# Side-chain replacements in a minibinder for a YhgA-like transposase

The binder covered a surface of the Electrothrix YhgA-like transposase made largely of loops, where aromatic and aliphatic side chains lay among acidic ones. The binder, 67 residues long, initially met this surface with its first and third helices. All structures and changes in binding described here were computed by prediction, and none was measured experimentally.

Target sequence, possibly a single domain: MELSCPVGGQQVEGNLNMCLAIYIASDKLLPLIEWKEEHPGFNTRSLSKYDRGVKKQFTLPFIIYAGSYQGCSCGFLKEFLIEIKDLEMAQADYNLLAEYLREHQKMGSNVEIYSCWEGDQEAQPEFIEQLTLEEVCDPQFQFKEKAYYKIMRS

Starting binder: VSESLRRKKMPYFHYFQMKAGLYSEEIAREIRALFAQEPKTDEEYEAQLAEIERLMRENAERRRAAQ

Predicted complex (target, then binder):
Amino acid sequence: MELSCPVGGQQVEGNLNMCLAIYIASDKLLPLIEWKEEHPGFNTRSLSKYDRGVKKQFTLPFIIYAGSYQGCSCGFLKEFLIEIKDLEMAQADYNLLAEYLREHQKMGSNVEIYSCWEGDQEAQPEFIEQLTLEEVCDPQFQFKEKAYYKIMRS
Amino acid sequence: VSESLRRKKMPYFHYFQMKAGLYSEEIAREIRALFAQEPKTDEEYEAQLAEIERLMRENAERRRAAQ
């Protein structure tokens, strides 16, 4: 099953596949990381036409979508993963996300994250939090719906 | 049924679909039957999600025991 992006340019399956979407914004260009079926893991890609409204959530201009080992952001939702191997892959995705952001922040960049169910890209956030990269790696952490996070430097 | 609860059903469905080949025919049938139900209340929806998760965990446990 190909899970690279349920919200890609096609809306064929979209309304009933209301899964998590993770968006990252920065004041410097964020590198794109291809999702590869043979070595699935954390990936990043440009916004689709469907996603562009999410920019209202951010103060920073460069915005990307972050995906999990499943391709889409759904694999970040640890609470729905049953098999130990899937939980291990989800934790690896959070660790890679944290390392990706840590390397990006070394350039002096700022980072914001918004996570939501598909369809809530323009919704009023229900959570507004500050997050350290150590917290992103915490085994108990997972992204919430309608949540804005300012990523703090450590 | 609250919108928040309705949305939680989709991650379970997505995960089940990804793992469909790993389920016993018996457990998969029960899970599909649960997904086909349309609960009318939040309490019924929560119970449905809990039972789906329980069956998924039961299948994982049986697979481990068979190793």

In each round, a script applied several replacements together to the best design so far, and the variant was compared with that design. Residues belong to the binder unless assigned to the target.

## Round 1: S4L, P11E, Y15N

In helix 1, S4 grazed target E145, and P11 rested against target L77, F80 and W117. Y15 lay along target L81, I82 and D86, hydrogen-bonding to that aspartate and the backbone of target I82 and E83. Predicted binding was much weaker, with no reliable placement of the binder. Putting a charge among hydrophobic residues and shortening the tyrosine were both plausible causes.

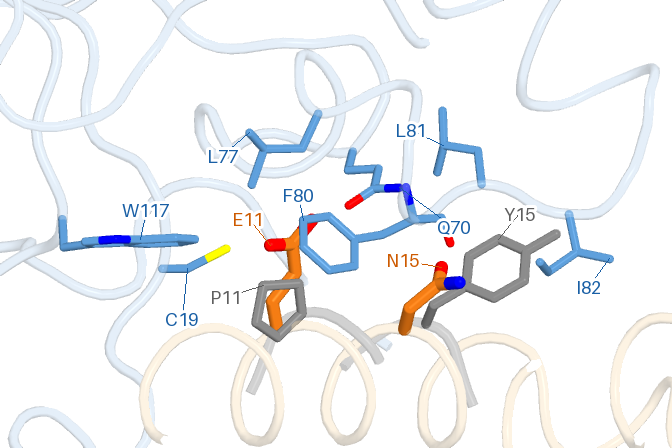
Y15N and P11E overlaid on the earlier pose near target L77, F80, I82 and W117, with old side chains gray, new ones orange and target residues blue. In every panel, a dashed line is a polar contact in that particular model; the text counts only contacts that most of the models share.

## Round 2: R7F, Y15N, A60N

R7, in helix 1, leaned on target W117 and formed a salt bridge with target D120, despite lying near the positive target K146. It was replaced along with the hydrogen-bonding Y15 and with A60, which met target E83 from helix 3. The modelled interaction weakened sharply and no dependable complex emerged. Phenylalanine cannot form a salt bridge, and asparagine was probably too short to reach the tyrosine's partners.

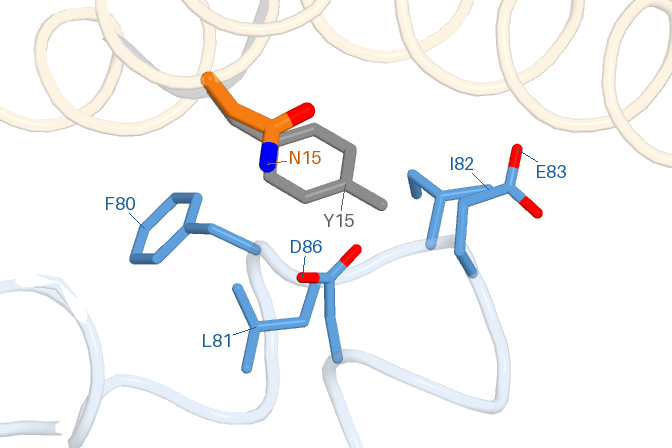
Y15N superimposed on the earlier pose beside target I82, E83 and D86.

## Round 3: P11Y, H14F

Aromatic rings replaced P11, in the target's hydrophobic patch, and H14, which brushed target Q70, C72 and C74. Predicted binding was greatly reduced, leaving the binder's position uncertain. Tyrosine may have been too bulky for the space that proline occupied.

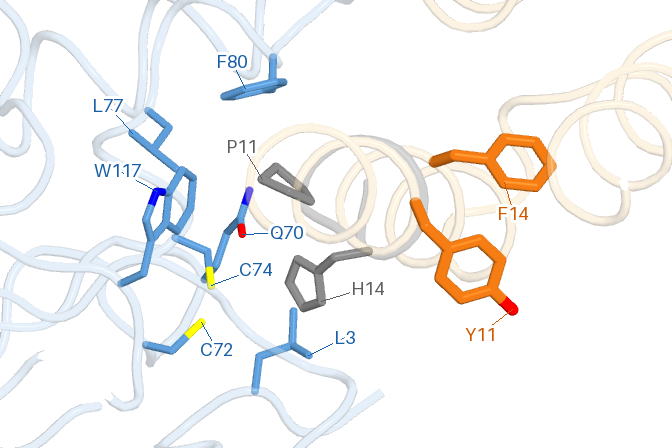
P11Y and H14F overlaid on the earlier pose with target Q70, C74, F80 and W117.

## Round 4: Y12A, M56A

Y12 in helix 1 contacted target F80, and M56 in helix 3 contacted target I82. With both cut back to alanine, predicted binding was far weaker and no trustworthy arrangement was found. The likely cost was lost cover over these hydrophobic target residues.

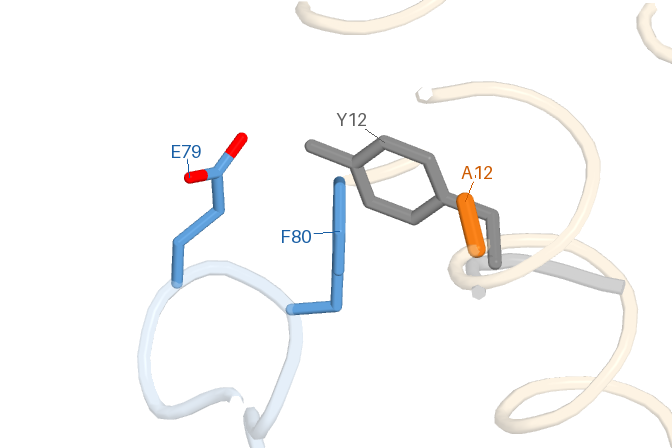
Y12A beside target E79 and F80.

## Round 5: R7M, H14V

This round replaced the arginine paired with target D120 and the histidine near target Q70. The modelled interaction became much weaker, without a well-defined complex. Methionine keeps much of arginine's length but lacks its charge, which may have mattered here, although valine also removed the polar groups at position 14.

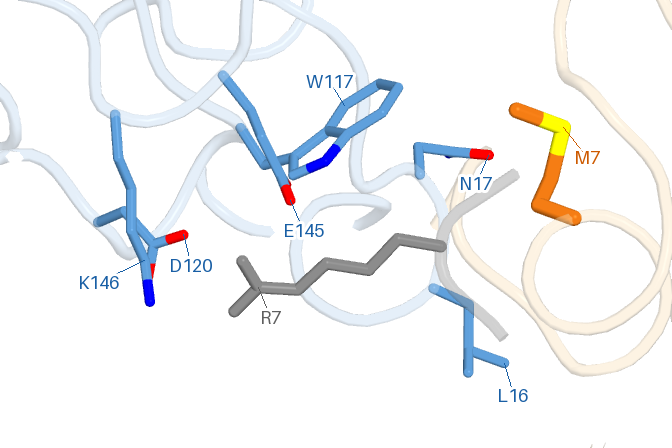
R7M laid onto the earlier pose near target W117, D120 and K146.

## Round 6: P11K, E53A, R57V

P11 faced the hydrophobic patch, while in helix 3 R57 lay against target I82 and E53 just reached it. Predicted binding fell steeply, and the model could not settle on a placement. A long, charged lysine probably suited the patch poorly, and the shorter helix 3 side chains may have uncovered the target isoleucine.

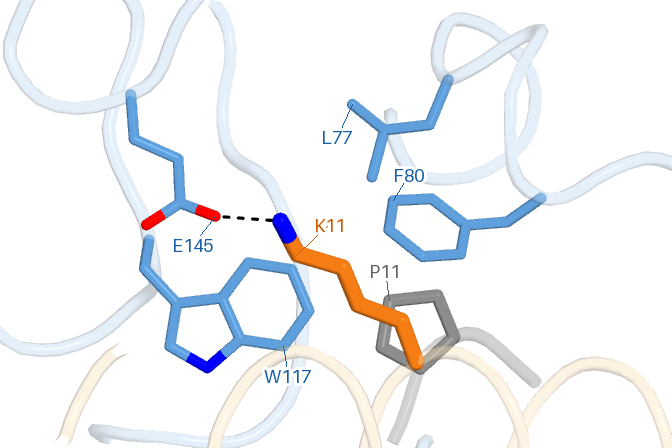
P11K among target L77, F80 and W117.

## Round 7: Y15F, R57Y

Y15 lost the hydroxyl available for hydrogen bonds around target D86, and R57, next to target I82, became aromatic. The variant was predicted to bind far more weakly and had no credible docked structure. The ring alone may not have sufficed at position 15, though R57Y could also have been responsible.

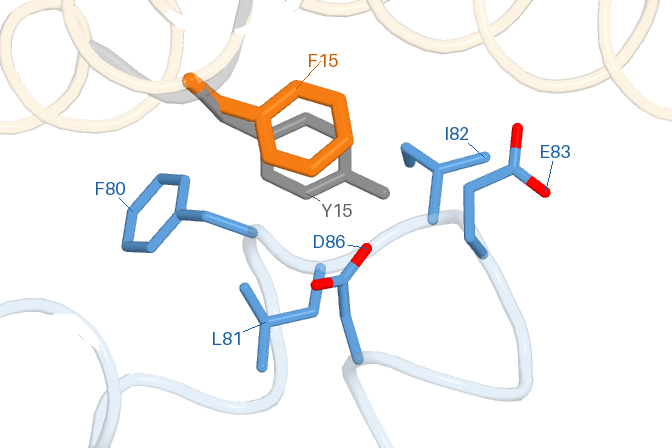
Y15F superimposed on the earlier pose near target I82, E83 and D86.

## Round 8: R7L, Y15K, K19E

All the replaced helix 1 residues engaged target aspartates: R7 paired with D120, while Y15 hydrogen-bonded to D86 and K19 formed a salt bridge with it. A large drop in predicted binding followed, with no reliable binding geometry. Besides removing the arginine's charge and the tyrosine's ring, the changes put a glutamate where target D86 would be expected to repel it.

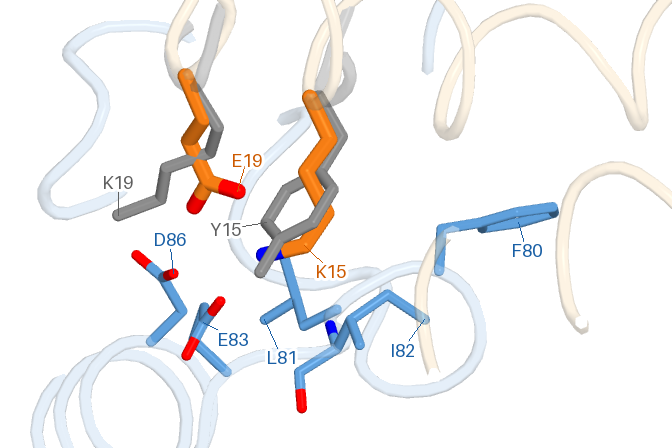
Y15K and K19E overlaid on the earlier pose beside target I82, E83 and D86.

## Round 9: R7F, H14L

Hydrophobic residues replaced R7, beside target W117 and D120, and H14, near the target's C72 and C74. Predicted binding was again much reduced and the complex unresolved. Any stacking of phenylalanine on the tryptophan apparently could not offset the loss of the polar side chains.

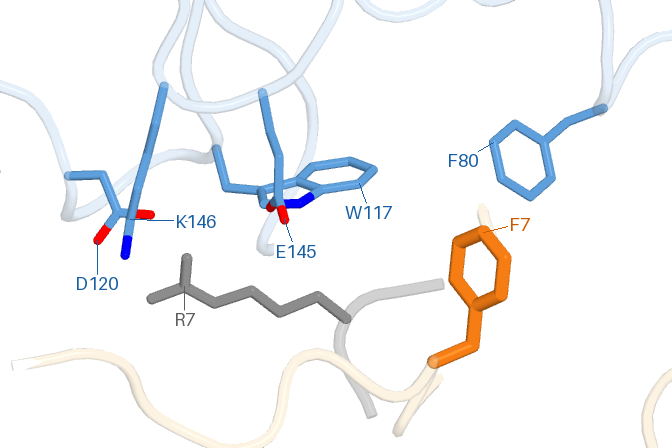
R7F laid onto the earlier pose with target W117, D120 and K146.

## Round 10: E53L, A60Y

Both replacements fell in helix 3, where E53 skimmed target I82 and A60 touched target E83. The modelled interaction got weaker. L53 nevertheless settled against target I82, and Y60 kept the contact with target E83 while hydrogen-bonding to the backbone of target I84. K19 also gained a salt bridge with target E83. These added contacts did not explain the decline.

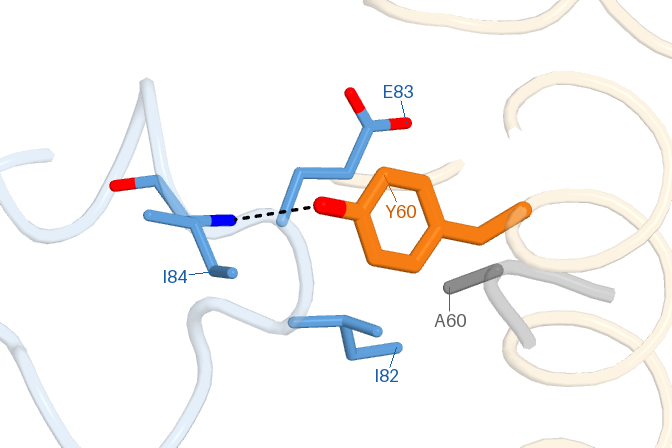
A60Y beside target I82, E83 and I84.

## Round 11: H14I, M18L, R57I

H14 lightly touched target Q70, M18 rested against it from the next turn of helix 1, and R57 contacted target I82. Predicted binding was far weaker, and the binder could not be placed with confidence. Isoleucine branches close to the backbone and cannot hydrogen-bond through its side chain, so it may have substituted poorly for histidine or arginine.

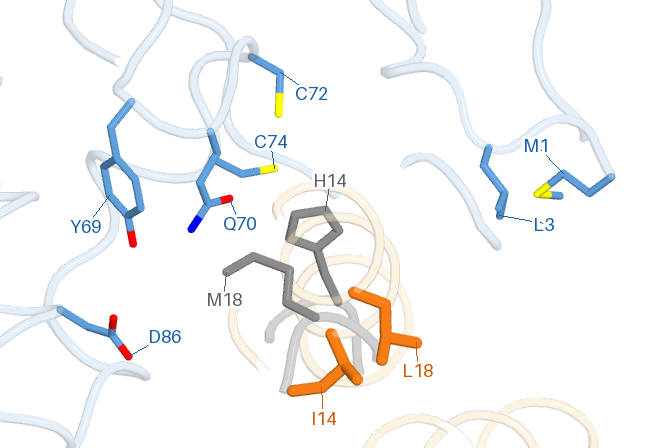
H14I and M18L near target Y69, Q70 and C74.

## Round 12: H14N, M18K

The same neighbors of target Q70, H14 and M18, were exchanged for asparagine and lysine. Predicted binding was reduced. The binder moved, K18 hydrogen-bonded to target Q70, and N14 only grazed target N17. The new bond may not have compensated for losing methionine's nonpolar contact and the histidine ring.

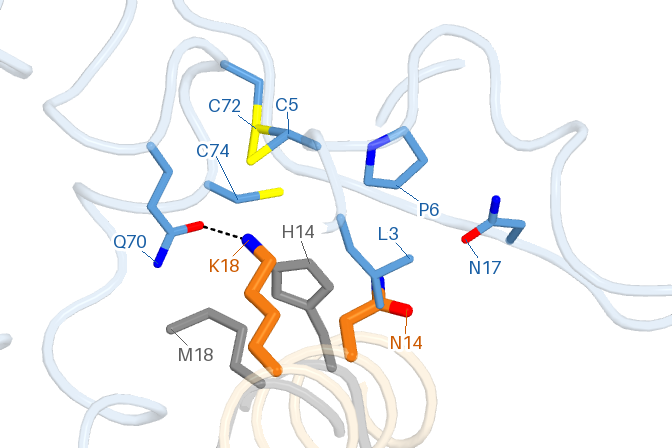
H14N and M18K with target N17, Q70 and C74.

## Round 13: P11V, Y15F, K19R

Fairly conservative replacements were made at P11, in the hydrophobic patch, and at Y15 and K19, the partners of target D86. The result was a weaker modelled interaction. V11 and R19 preserved their predecessors' contacts, but the binder shifted and M10 left target N17. F15 now lay against target C74, F80 and L81 without the tyrosine's hydrogen bonds, suggesting that the hydroxyl had helped fix the helix in place.

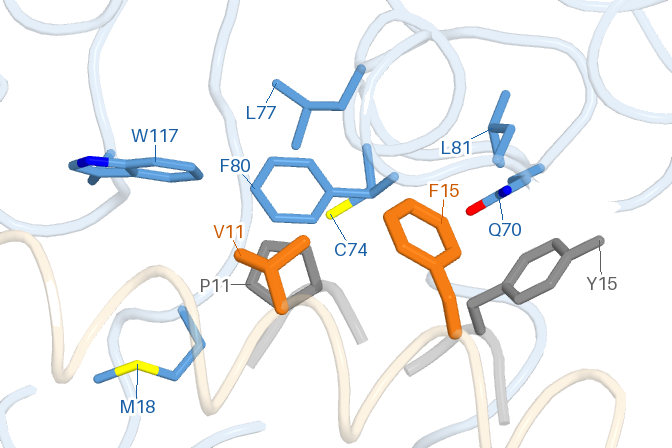
Y15F and P11V among target C74, F80, L81 and W117.

## Round 14: Q17M, K19F, R63M

Q17 in helix 1 had no consistent partner, whereas K19 and the helix 3 residue R63 formed salt bridges with target D86 and E83, respectively. Predicted binding dropped heavily, with no convincing complex. Removing both positive charges from this acidic edge was the most likely reason.

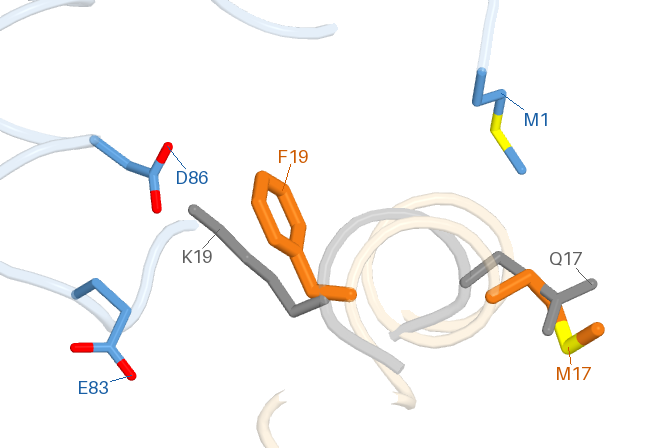
K19F and Q17M overlaid on the earlier pose with target M1, E83 and D86.

## Round 15: R7M, Q17M

Methionine replaced both R7, the partner of target W117 and D120, and Q17, which made no lasting contact. The modelled interaction was much weaker and the docking uncertain. Since Q17 held no partner, this pointed more directly to the arginine, although Q17M was never tested alone.

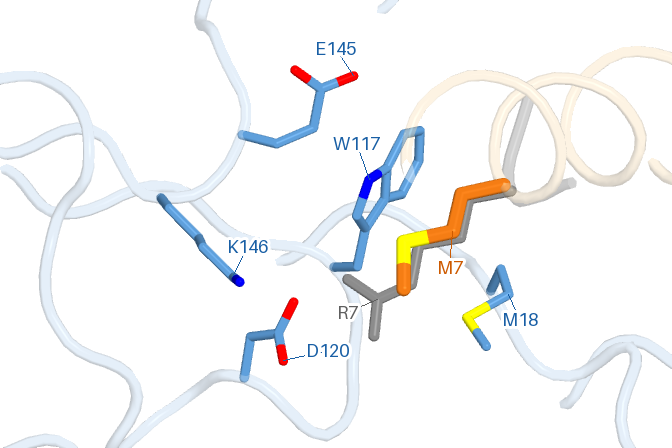
R7M near target W117, D120 and K146.

## Round 16: E30R, Q48N

Neither E30 in helix 2 nor Q48 in helix 3 made sustained contact with the target. Predicted binding was improved, and the variant became the best design so far. The new residues also stayed off the interface, but M18 gained contact with target Y69 and K19 formed a salt bridge with target E83. The effect was presumably indirect, perhaps through the binder's fold or a more positive charge facing an acidic site.

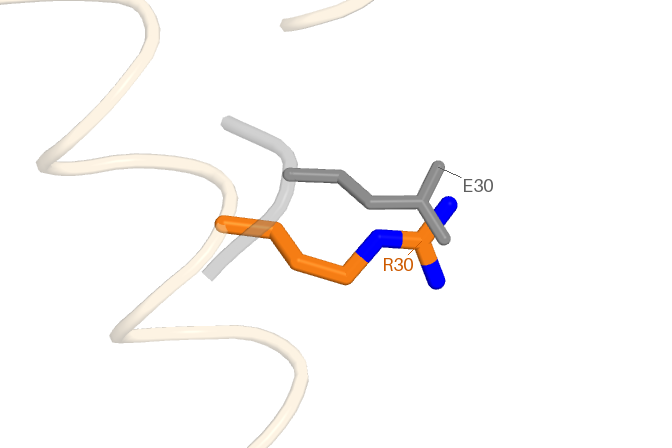
E30R, with no target residue close enough to be drawn.

## Round 17: P11A, M18L, E53R

In the design carrying E30R and Q48N, P11 contacted target L77, F80 and W117, M18 contacted target Y69 and Q70, and E53 contacted target I82. The modelled interaction got stronger, and all these replacements were carried forward.

As the binder repositioned, A11 retained target F80 and W117, and L18 retained target Q70. R53 lay against target I82 and hydrogen-bonded to the backbone of target E79. H14 closed on target C74, while K19 lost its bridge to target E83. Alanine is small and favors helices, and arginine offers reach and hydrogen-bond donors, so either could have helped. M18L had also appeared in round 11, suggesting that its companions caused that loss.

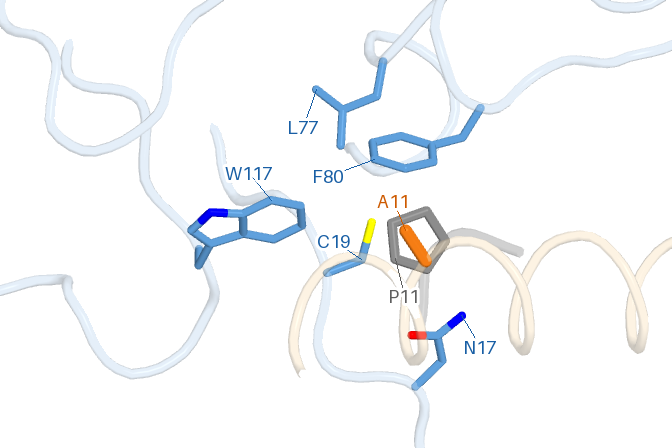
P11A beside target L77, F80 and W117.

## Round 18: A11F, H14N, L22N

A11 sat against target F80 and W117, H14 now hydrogen-bonded to target Q70 and touched target C74, and L22 in helix 1 had no regular partner. Predicted binding was greatly reduced. F11 reached target C74 and L77 as well, but the binder was displaced, parting M10 from target M18 and L18 from target Q70. N14 only brushed target V7 and N17, and N22 grazed target E83. The large ring may have wedged the helix aside while the histidine's contacts were lost.

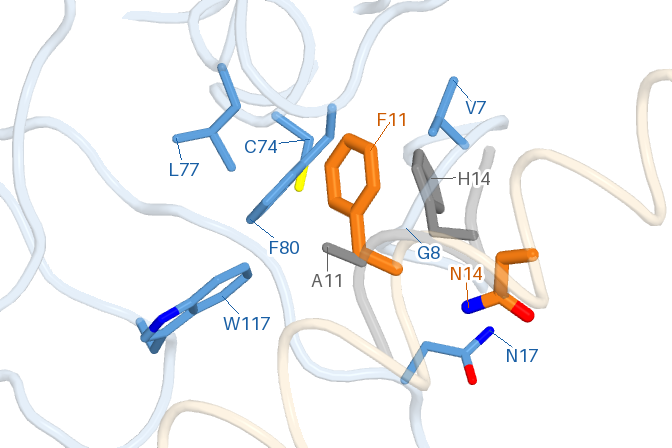
A11F and H14N with target N17, C74, F80 and W117.

## Round 19: S4N, I31L, Q37E

In the round 17 design, S4 in helix 1, I31 in helix 2 and Q37 in a loop all lacked persistent target contacts. Predicted binding was stronger, and the replacements were kept. N4 hydrogen-bonded to target W117, E37 just reached target G8, and L31 remained off the interface. With an adjustment of the binder's position, K8 formed a salt bridge with target E79 and F13 met target C5 and V7. The broader interface probably helped, though no single replacement could be credited.

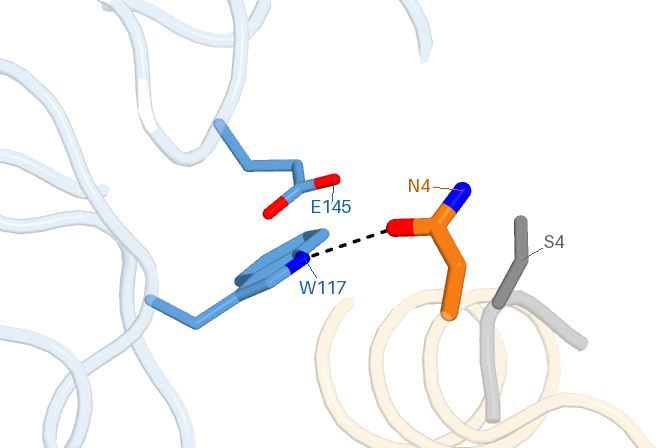
S4N near target W117 and E145.

## The final design

The round 19 variant was the best overall, carrying S4N, P11A, M18L, E30R, I31L, Q37E, Q48N and E53R. Its interface was modelled confidently, and its predicted binding was far stronger than that of the starting design.

Final binder: VSENLRRKKMAYFHYFQLKAGLYSEEIARRLRALFAEEPKTDEEYEANLAEIRRLMRENAERRRAAQ

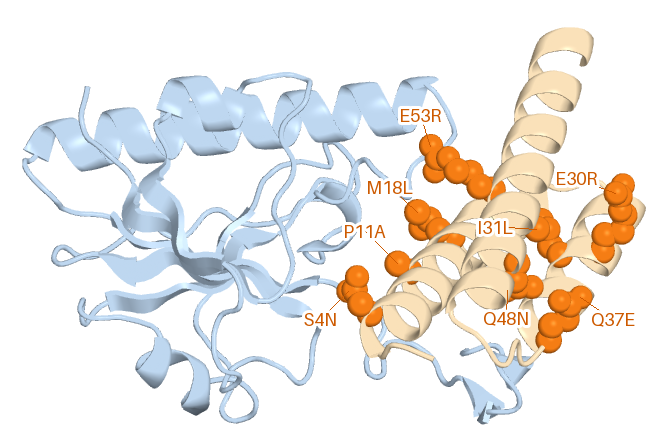
The whole final complex, with the target pale blue, the binder pale orange and side chains that differ from the start as orange spheres.

## What the predictions favored at this site

Because replacements came in groups, these preferences remained inferences. Helix 1 carried most of the interface. The predictions favored a small residue at position 11, against target F80 and W117, and tyrosine at 15, combining nonpolar contact with hydrogen bonds to target D86 and the nearby backbone. They also favored histidine at 14 and a nonpolar residue at 18, both by target Q70, and substantial hydrophobic side chains at 12 and 56 over target F80 and I82.

Around this center, the favored design matched acidic target residues with positive ones: R7 with target D120, K8 with target E79, K19 with target D86 and R63 with target E83. N4 and R53 added hydrogen bonds, while F13 and the region around F35 extended the interface to the target's N-terminal strand and loop.

The predictions argued against bulk or charge at position 11, removal of the hydroxyl at 15, hydrophobic residues at 7 or 14, and loss of positive charge along the acidic edge. Extra contacts alone did not ensure stronger predicted binding.